# Antibody Fv design against a bacteriophage minor capsid protein from Weissella bombi

Target sequence: MTDKPSIALFPIPGGRTTVQYFNGTKEMDFAWQLMVQEESPQDTAAIMWAIYGALTDENLVLDSTDDSFEFNYMTPNQPELEGEKNNMTVWSLSGTANLTI

Starting design, with each chain numbered sequentially: VH: QVQLQQSRAELARPGASVKMSCKASGYTSTDSYVQWVKQRPGQALEWIGYIFPDFGTAKNNQKFKDKATLTADKSSSTAYMQLSSLTSDDSAVYYCARTDFEDEYWGQGTTLTVSS VL: DIVLTQSPAILSVTPGDSVSLSCRASQSIDGQLHWYQQRSHESPRLLITYADRRESGIPSRFSGNGSGTDFTLNINSVETEDFGMYFCQQWHALPLTFGGGTKLEIK

Modelled complex:
Amino acid sequence: MTDKPSIALFPIPGGRTTVQYFNGTKEMDFAWQLMVQEESPQDTAAIMWAIYGALTDENLVLDSTDDSFEFNYMTPNQPELEGEKNNMTVWSLSGTANLTI
Amino acid sequence: QVQLQQSRAELARPGASVKMSCKASGYTSTDSYVQWVKQRPGQALEWIGYIFPDFGTAKNNQKFKDKATLTADKSSSTAYMQLSSLTSDDSAVYYCARTDFEDEYWGQGTTLTVSS
Amino acid sequence: DIVLTQSPAILSVTPGDSVSLSCRASQSIDGQLHWYQQRSHESPRLLITYADRRESGIPSRFSGNGSGTDFTLNINSVETEDFGMYFCQQWHALPLTFGGGTKLEIK
Repeated sequence: MTDKPSIALFPIPGGRTTVQYFNGTKEMDFAWQLMVQEESPQDTAAIMWAIYGALTDENLVLDSTDDSFEFNYMTPNQPELEGEKNNMTVWSLSGTANLTI
Repeated sequence: QVQLQQSRAELARPGASVKMSCKASGYTSTDSYVQWVKQRPGQALEWIGYIFPDFGTAKNNQKFKDKATLTADKSSSTAYMQLSSLTSDDSAVYYCARTDFEDEYWGQGTTLTVSS
Repeated sequence: DIVLTQSPAILSVTPGDSVSLSCRASQSIDGQLHWYQQRSHESPRLLITYADRRESGIPSRFSGNGSGTDFTLNINSVETEDFGMYFCQQWHALPLTFGGGTKLEIK
């Protein structure tokens, strides 16, 4: 089945270096945007608010699978309704992830 | 391996419109977006905008808001750019690029010539 | 819009020389600068991201540095395949913008 995705995450502009340590390491805010789509407006909203709840959890931990970074904290903005596109309801959520690299 | 194939060169008259395509093959990821870039000979590259093909949403450079319209066809993995009200200033090579967290892939470019 | 000014416009060198290409931003872009190579009749190719991170498959003779407004691309021991145009791009704010480019040509 080649169904279209319900959820996707994208890199977007707007990141910045927040702390510079020794040569070769620094903390950076990486800007991201998450998109959710489903045919049901109620399902799309429910999915997005569940994701938002998970991203605002004070115990959130994200591990690097290749040790290229250490996750410090997440700063999500509030979810926004984008509207109807291609018979799908679309919601977006942007924010930053602070990583040591 | 991901490849981006752009549509053939276009020759157009002033005032016309053209629609270019950028088709991805060998790519199954949904976490990428398509950017469009203009390059006139001997001049800087100009960012036109990007589109999230599977979601149908786009961000356009304000400079191109009345010139370029970005669309996508989810079923064919093809992004489109339509240029309207053509003038000689629109003569350029137009590139598409598909970007995700790991990689960035570029099409071969589509040359547009607008002759009066 | 953020303006990126590249210098020199043209850099004529002999293979084996080492060179530095400058990109200066009209305002701080922190470290959100990327470098591209474009050989004659080819599409742009991403070399360096975030000022100093070399992309996969890019030879170690390429390196970048800088932060804030002043950025440099270094090419140690230029090879014949390195001749072409080099562009910087800022990823700090929309609209994304590119520098005017530096042409690296054989002397």

All structures and effects below were computed, and none was confirmed by experiment.

Round 1. Heavy-chain D31S + light-chain W91E replaced a CDR-H1 aspartate that grazed target L9 and F10, and a CDR-L3 tryptophan that lay against target P11, I12 and P13 and shared a backbone hydrogen bond with G14. The variant underperformed the starting design in silico and was dropped. No reliable pose emerged, although putting a charge against that nonpolar stretch was a plausible cost.

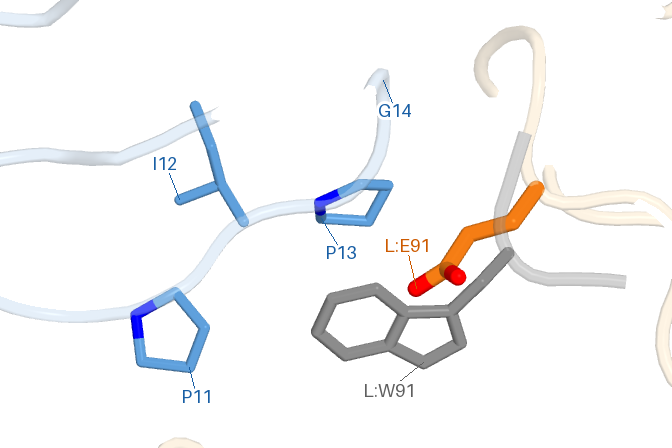
Light-chain W91E beside target P11, I12, P13 and G14, with the old side chain gray, the new one orange and target residues blue. Here and below, any dashes link polar atoms that lie close in one sampled model; the text counts only contacts that most of the models share.

Round 2. Heavy-chain T57V + F101W changed a CDR-H2 threonine touching target M35 and K85, and a CDR-H3 phenylalanine resting on target L9, F10 and P11. The modelled interface improved, and this became the working design. Heavy-chain V57 met target M35 and E82, while heavy-chain W101 kept the old packing and hydrogen-bonded to the target L9 backbone. Tryptophan's ring NH, which phenylalanine lacks, may have helped, as may valine's nonpolar surface beside methionine.

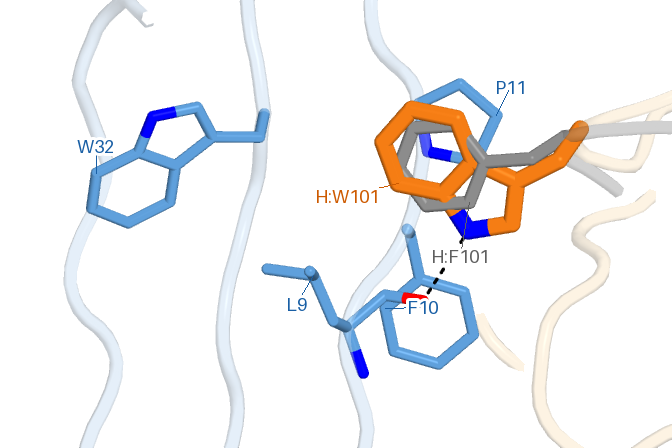
Heavy-chain F101W with target L9, F10, P11 and W32.

Round 3. Light-chain D30W + W91M altered a CDR-L1 aspartate next to target R16, and the tryptophan that contacted target P13 and G14. The modelled interface was essentially unchanged, so neither substitution was kept. Light-chain W30 reached target R16 and T17, and light-chain M91 preserved both the P13 packing and the G14 backbone bond. A flexible nonpolar side chain seemed adequate over the proline.

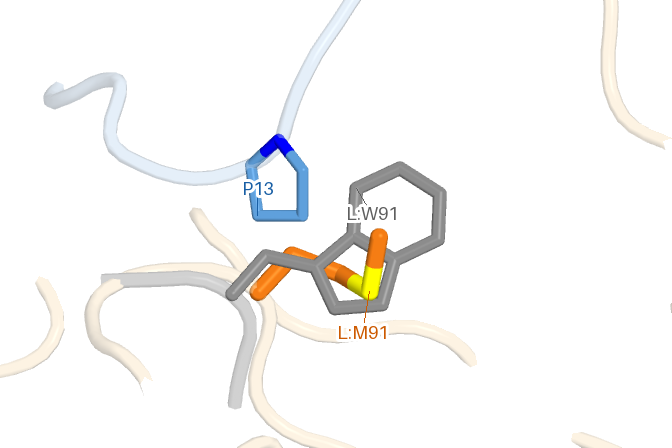
Light-chain W91M with target P13.

Round 4. In heavy-chain T30S + D100E + light-chain G31S, the threonine had packed against target P5, while the aspartate and glycine had only brushed target P11 and T17, respectively. The combination underperformed the working design in silico and was discarded. Heavy-chain S30 left target P5, heavy-chain E100 found no stable partner, and light-chain S31 remained marginal. Losing threonine's methyl group beside the proline may have contributed.

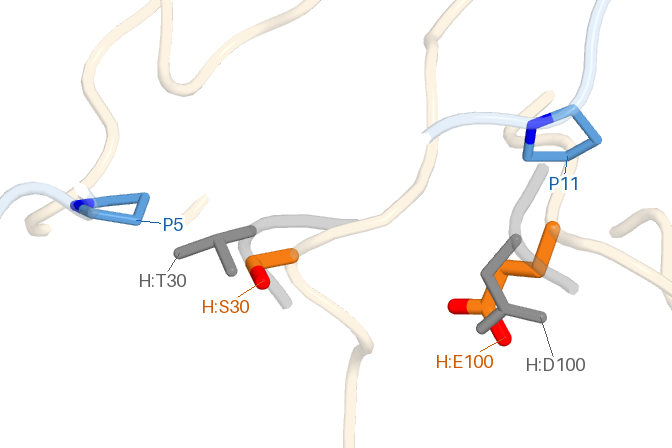
Heavy-chain T30S + D100E with target P5 and P11.

Round 5. Heavy-chain T99I + light-chain G31A + Q32Y + R53I was tried next. The glutamine had packed and hydrogen-bonded at target G15, the glycine and arginine had skimmed target T17 and I101, respectively, and the threonine had no lasting contact. This set outperformed the working design in silico and replaced it. Light-chain Y32 spread across target G14, G15, R16 and M28 and hydrogen-bonded to the R16 and D29 backbones, while heavy-chain W101 gained target W32. The other new residues stayed peripheral, making the tyrosine a likely, though unisolated, contributor.

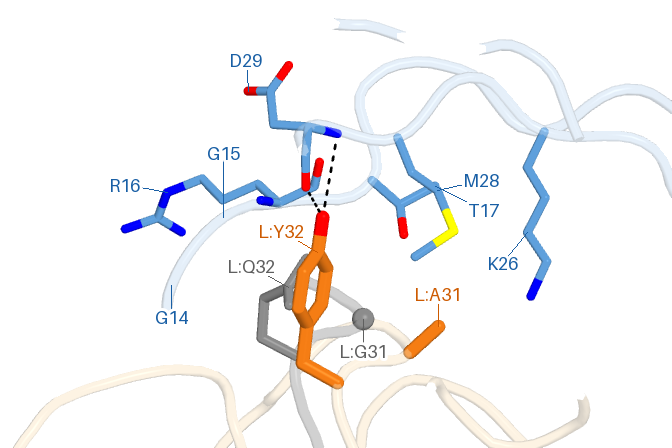
Light-chain Q32Y + G31A with target G14, G15, R16, T17, K26, M28 and D29.

Round 6. Heavy-chain D54I + W101M replaced a CDR-H2 aspartate that touched target P5 and bonded through its backbone to Q37, and the tryptophan spanning target L9 to P11 and W32. The modelled interface deteriorated sharply, and the pair was rejected. Heavy-chain I54 kept the Q37 bond but lost target P5, as did its neighbour F55. Heavy-chain M101 reached only target F10 and P11, probably lacking both the breadth and the hydrogen-bond donor suited to this site.

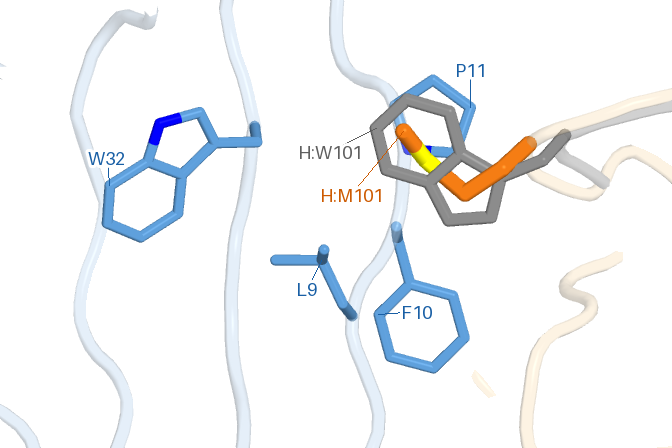
Heavy-chain W101M with target L9, F10, P11 and W32.

Round 7. Heavy-chain D31E + S32N + light-chain D52E + I53W changed two CDR-H1 residues at the edge of target F10, a CDR-L2 aspartate salt-bridged to target K26, and an isoleucine grazing target I101. The variant underperformed in silico and was set aside. Light-chain E52 kept the salt bridge, light-chain W53 found no steady partner, and heavy-chain N32 packed against target F10. Heavy-chain Y33, however, shifted from target F10 and P11 to P13, losing its hydrogen bond to the P11 backbone. Its enlarged neighbours may have displaced it.

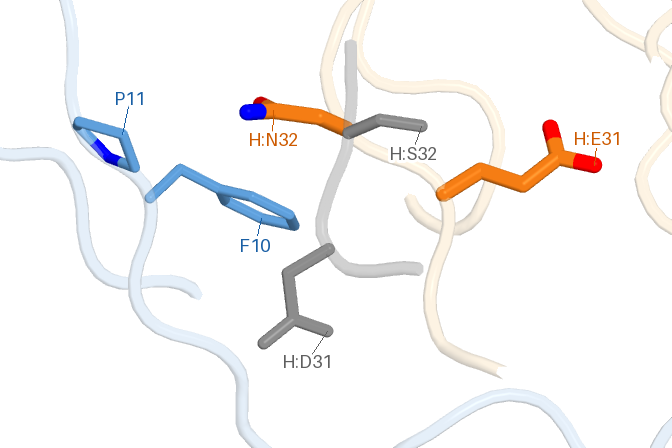
Heavy-chain D31E + S32N with target F10 and P11, the old binder superimposed on the new pose.

Round 8. Heavy-chain W101Y + light-chain Y32F exchanged the aromatics that hydrogen-bonded to the target backbone, the first at L9 and the second at R16 and D29. The modelled interface deteriorated, so the working design stood. Both new rings retained much of the packing, but those hydrogen bonds vanished, along with contacts to target W32 and G14. Aromatic character alone apparently did not replace the lost polar interactions.

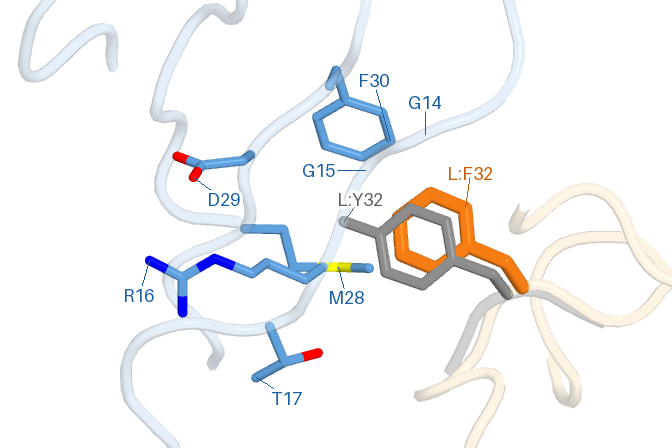
Light-chain Y32F with target G14, G15, R16, T17, M28, D29 and F30.

Round 9. Heavy-chain F55W + light-chain Y32L replaced a CDR-H2 phenylalanine nestled among target P5, A8, F10, M35, V36, Q37 and V90, and the tyrosine covering target G14 to R16 and M28. The pair underperformed by a wide margin in silico and was dropped. Heavy-chain W55 traded target P5 for I7, heavy-chain D54 also lost P5, and light-chain L32 touched only target G15. The larger ring may have fitted the mostly nonpolar patch poorly, though the two effects could not be separated.

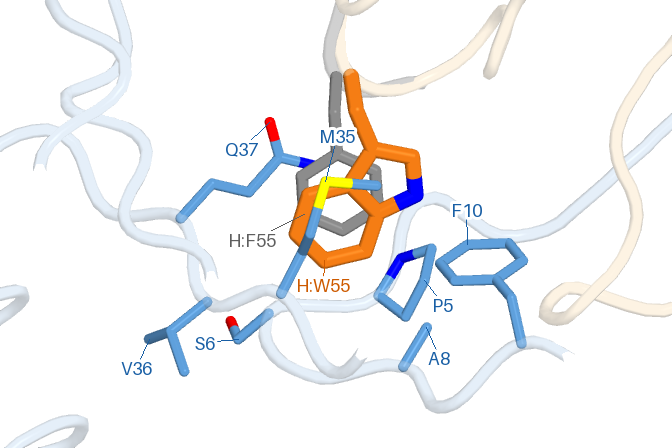
Heavy-chain F55W with target P5, S6, A8, F10, M35, V36 and Q37.

Round 10. Heavy-chain F52E + F55M + I99S removed a CDR-H2 ring lying on target F10, I12 and Q33, the ring beside target P5, F10 and M35, and an isoleucine just reaching target P11. The modelled interface deteriorated, and nothing was carried forward. Heavy-chain E52 sat against target A8, F10 and M35, likely poor surroundings for a charge. Heavy-chain M55 slid toward target S6 and I7, heavy-chain S99 had no stable contact, and heavy-chain Y33 lost its hydrogen bond.

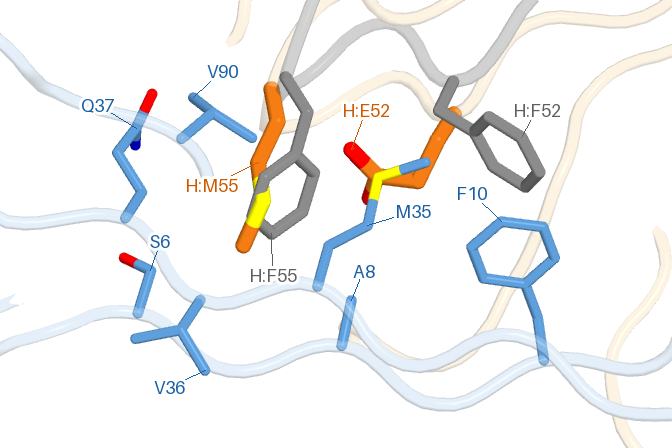
Heavy-chain F55M + F52E with target S6, A8, F10, M35, V36, Q37 and V90.

Round 11. Heavy-chain Y33K + G56I changed the tyrosine that packed against target F10 and P11 and bonded to the P11 backbone, and a CDR-H2 glycine near target K85. In silico the variant underperformed severely and was discarded. With no trustworthy pose, the cause remained uncertain: lysine may have suited the nonpolar ridge poorly, or isoleucine may have strained the loop.

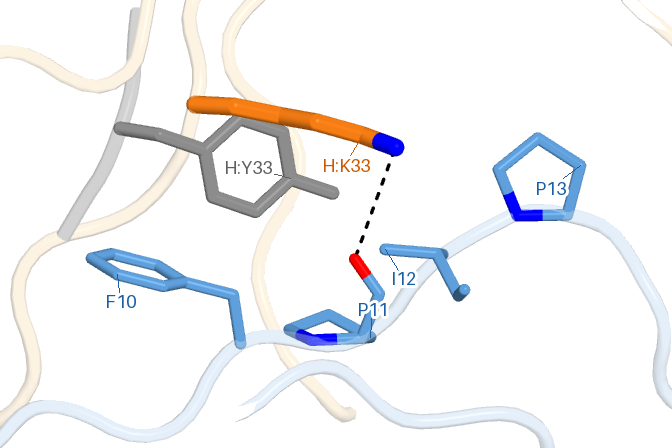
Heavy-chain Y33K with target F10, P11, I12 and P13.

Round 12. Heavy-chain F52Y + light-chain D30N + L96F altered the ring on target F10, I12 and Q33, an aspartate contacting target R16 and hydrogen-bonded to the T17 backbone, and a CDR-L3 leucine on target P13. A large deterioration in the modelled interface ruled the set out. The complex could not be placed with confidence, so crowding near the prolines and loss of charge beside the arginine were only possible explanations.

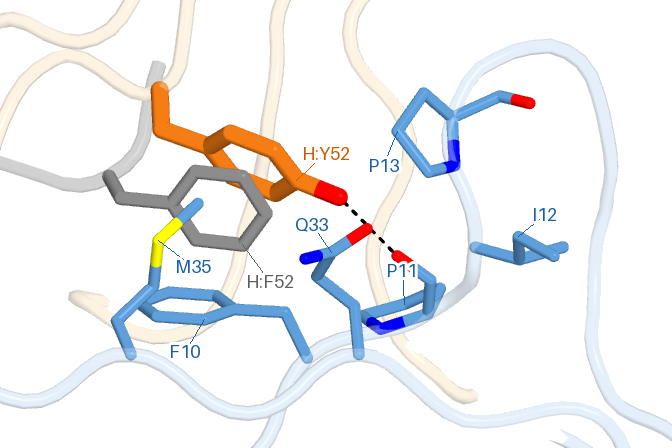
Heavy-chain F52Y with target F10, P11, I12, P13, Q33 and M35.

Round 13. In heavy-chain V57H + light-chain A31Y + Y32E, the valine had touched target M35 and E82, the alanine had skirted target T17, K26 and M28, and the tyrosine had covered target G14 to R16 and M28. The variant underperformed markedly in silico and was not kept. Again no dependable pose was found. Extra bulk at the first two sites, or a charge near target D29, could have been responsible.

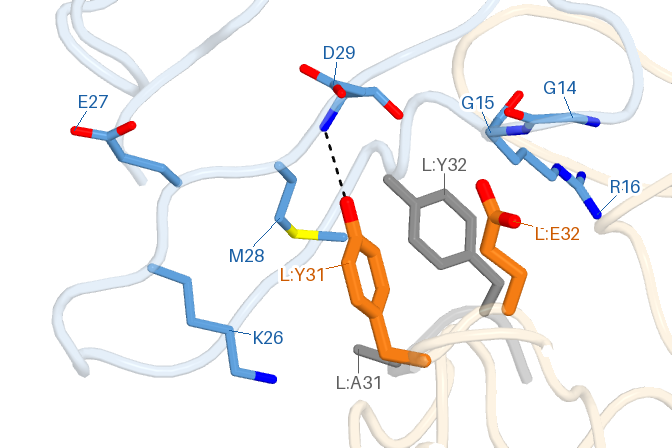
Light-chain Y32E + A31Y with target G14, G15, R16, K26, E27, M28 and D29.

Round 14. Heavy-chain D31S + W101F + light-chain A31G + W91E combined the round 1 substitutions with two reversions. The aspartate and alanine had made only glancing contacts, while the heavy-chain tryptophan had bonded to target L9 and the light-chain one had covered target I12 and P13. The modelled interface deteriorated, leaving the working design in place. Heavy-chain S31 took over the L9 hydrogen bond, and light-chain E91 kept target P13 and the G14 backbone bond. Reduced packing was a likely cost, since heavy-chain F101 missed target W32, light-chain E91 missed I12, and heavy-chain Y33 lost F10 as well as its P11 bond.

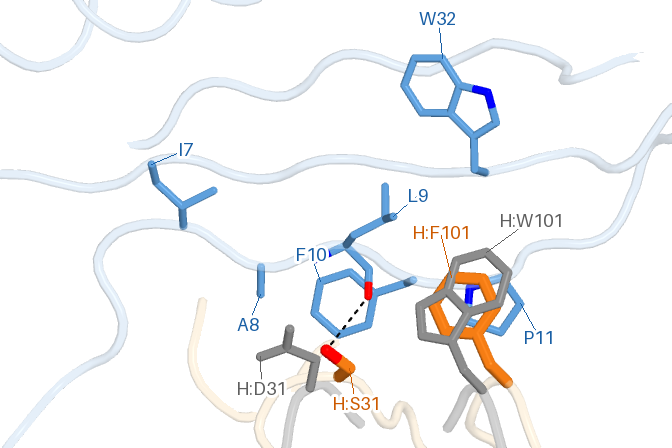
Heavy-chain W101F + D31S with target I7, A8, L9, F10, P11 and W32.

Round 15. Heavy-chain E102G + D103G + light-chain Y32L replaced two acidic CDR-H3 residues with no steady target contact, and the tyrosine bonded to the target R16 and D29 backbones. The variant outperformed the working design in silico and succeeded it. The contacts did not explain this: the glycines engaged nothing, light-chain L32 kept only target G14 and G15, and heavy-chain W101 lost target W32, although light-chain D30 gained a hydrogen bond to T17. A less charged, more flexible CDR-H3 may have helped. The leucine had also appeared in round 9, so its effect was unresolved.

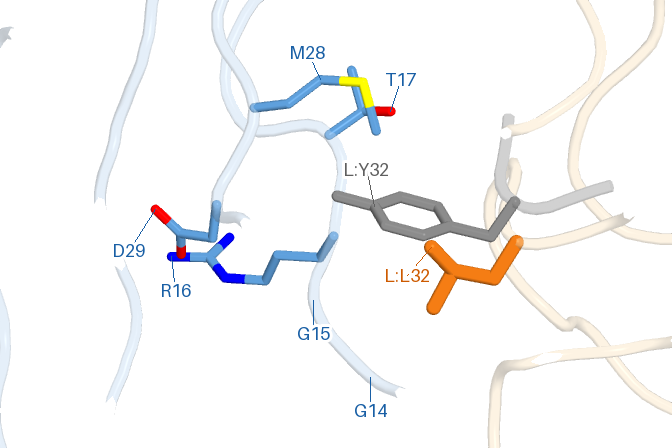
Light-chain Y32L with target G14, G15, R16, T17, M28 and D29.

Round 16. Heavy-chain Y33M + Y50W + light-chain L32S + D52Y changed, in order, the residues on target F10 and P11, on P13, on G14 and G15, and salt-bridged to K26. The modelled interface deteriorated greatly, and the set was rejected. Heavy-chain W50 still met target P13 and light-chain S32 bonded to the G15 backbone, but heavy-chain M33 made only faint contact, light-chain Y52 merely leaned on K26, and light-chain D30 lost its T17 bonds. Losing both the ring at P11 and the charge pair probably mattered.

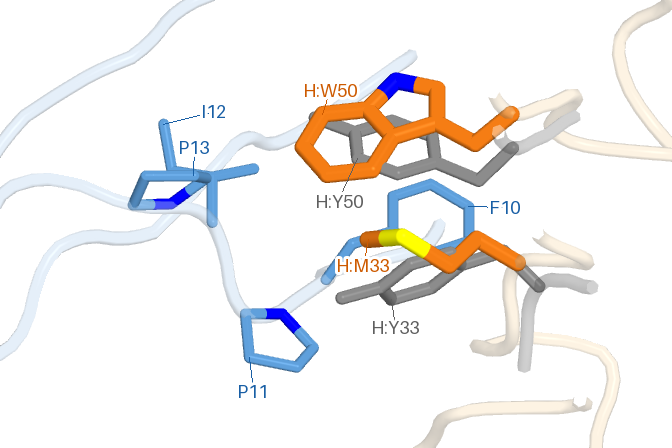
Heavy-chain Y33M + Y50W with target F10, P11, I12 and P13.

The best design overall came from round 15 and carried heavy-chain T57V + T99I + F101W + E102G + D103G and light-chain G31A + Q32L + R53I. It far outperformed the starting design in silico, with moderate confidence in its predicted interface.

Final design: VH: QVQLQQSRAELARPGASVKMSCKASGYTSTDSYVQWVKQRPGQALEWIGYIFPDFGVAKNNQKFKDKATLTADKSSSTAYMQLSSLTSDDSAVYYCARIDWGGEYWGQGTTLTVSS VL: DIVLTQSPAILSVTPGDSVSLSCRASQSIDALLHWYQQRSHESPRLLITYADIRESGIPSRFSGNGSGTDFTLNINSVETEDFGMYFCQQWHALPLTFGGGTKLEIK

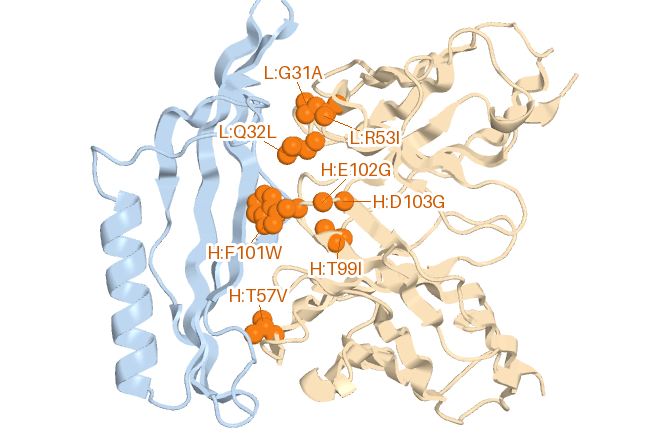
The whole final complex, with the target pale blue, the binder pale orange and side chains that differ from the start as orange spheres.

Although no substitution was tested alone, the predictions favored aromatic cover for target L9 to P13, with hydrogen bonds to its backbone: tryptophan at heavy-chain 101 and tyrosine at heavy-chain 33. They favored phenylalanines at heavy-chain 52 and 55 around target F10 and M35, valine at heavy-chain 57, and threonine and aspartate at heavy-chain 30 and 54 beside target P5. Target P13 was best served by heavy-chain Y50, light-chain L96 and a nonpolar residue at light-chain 91, whose backbone bonded to G14.

At the polar edge, the predictions favored an acid at light-chain 52 for target K26 and retained light-chain D30 near target R16 and T17. Tyrosine and leucine at light-chain 32 each featured in an improvement, as did glycines at heavy-chain 102 and 103. They disfavored variants that put charges against the nonpolar patches, resized the CDR-H2 phenylalanines, removed heavy-chain W101, or replaced or dislodged heavy-chain Y33.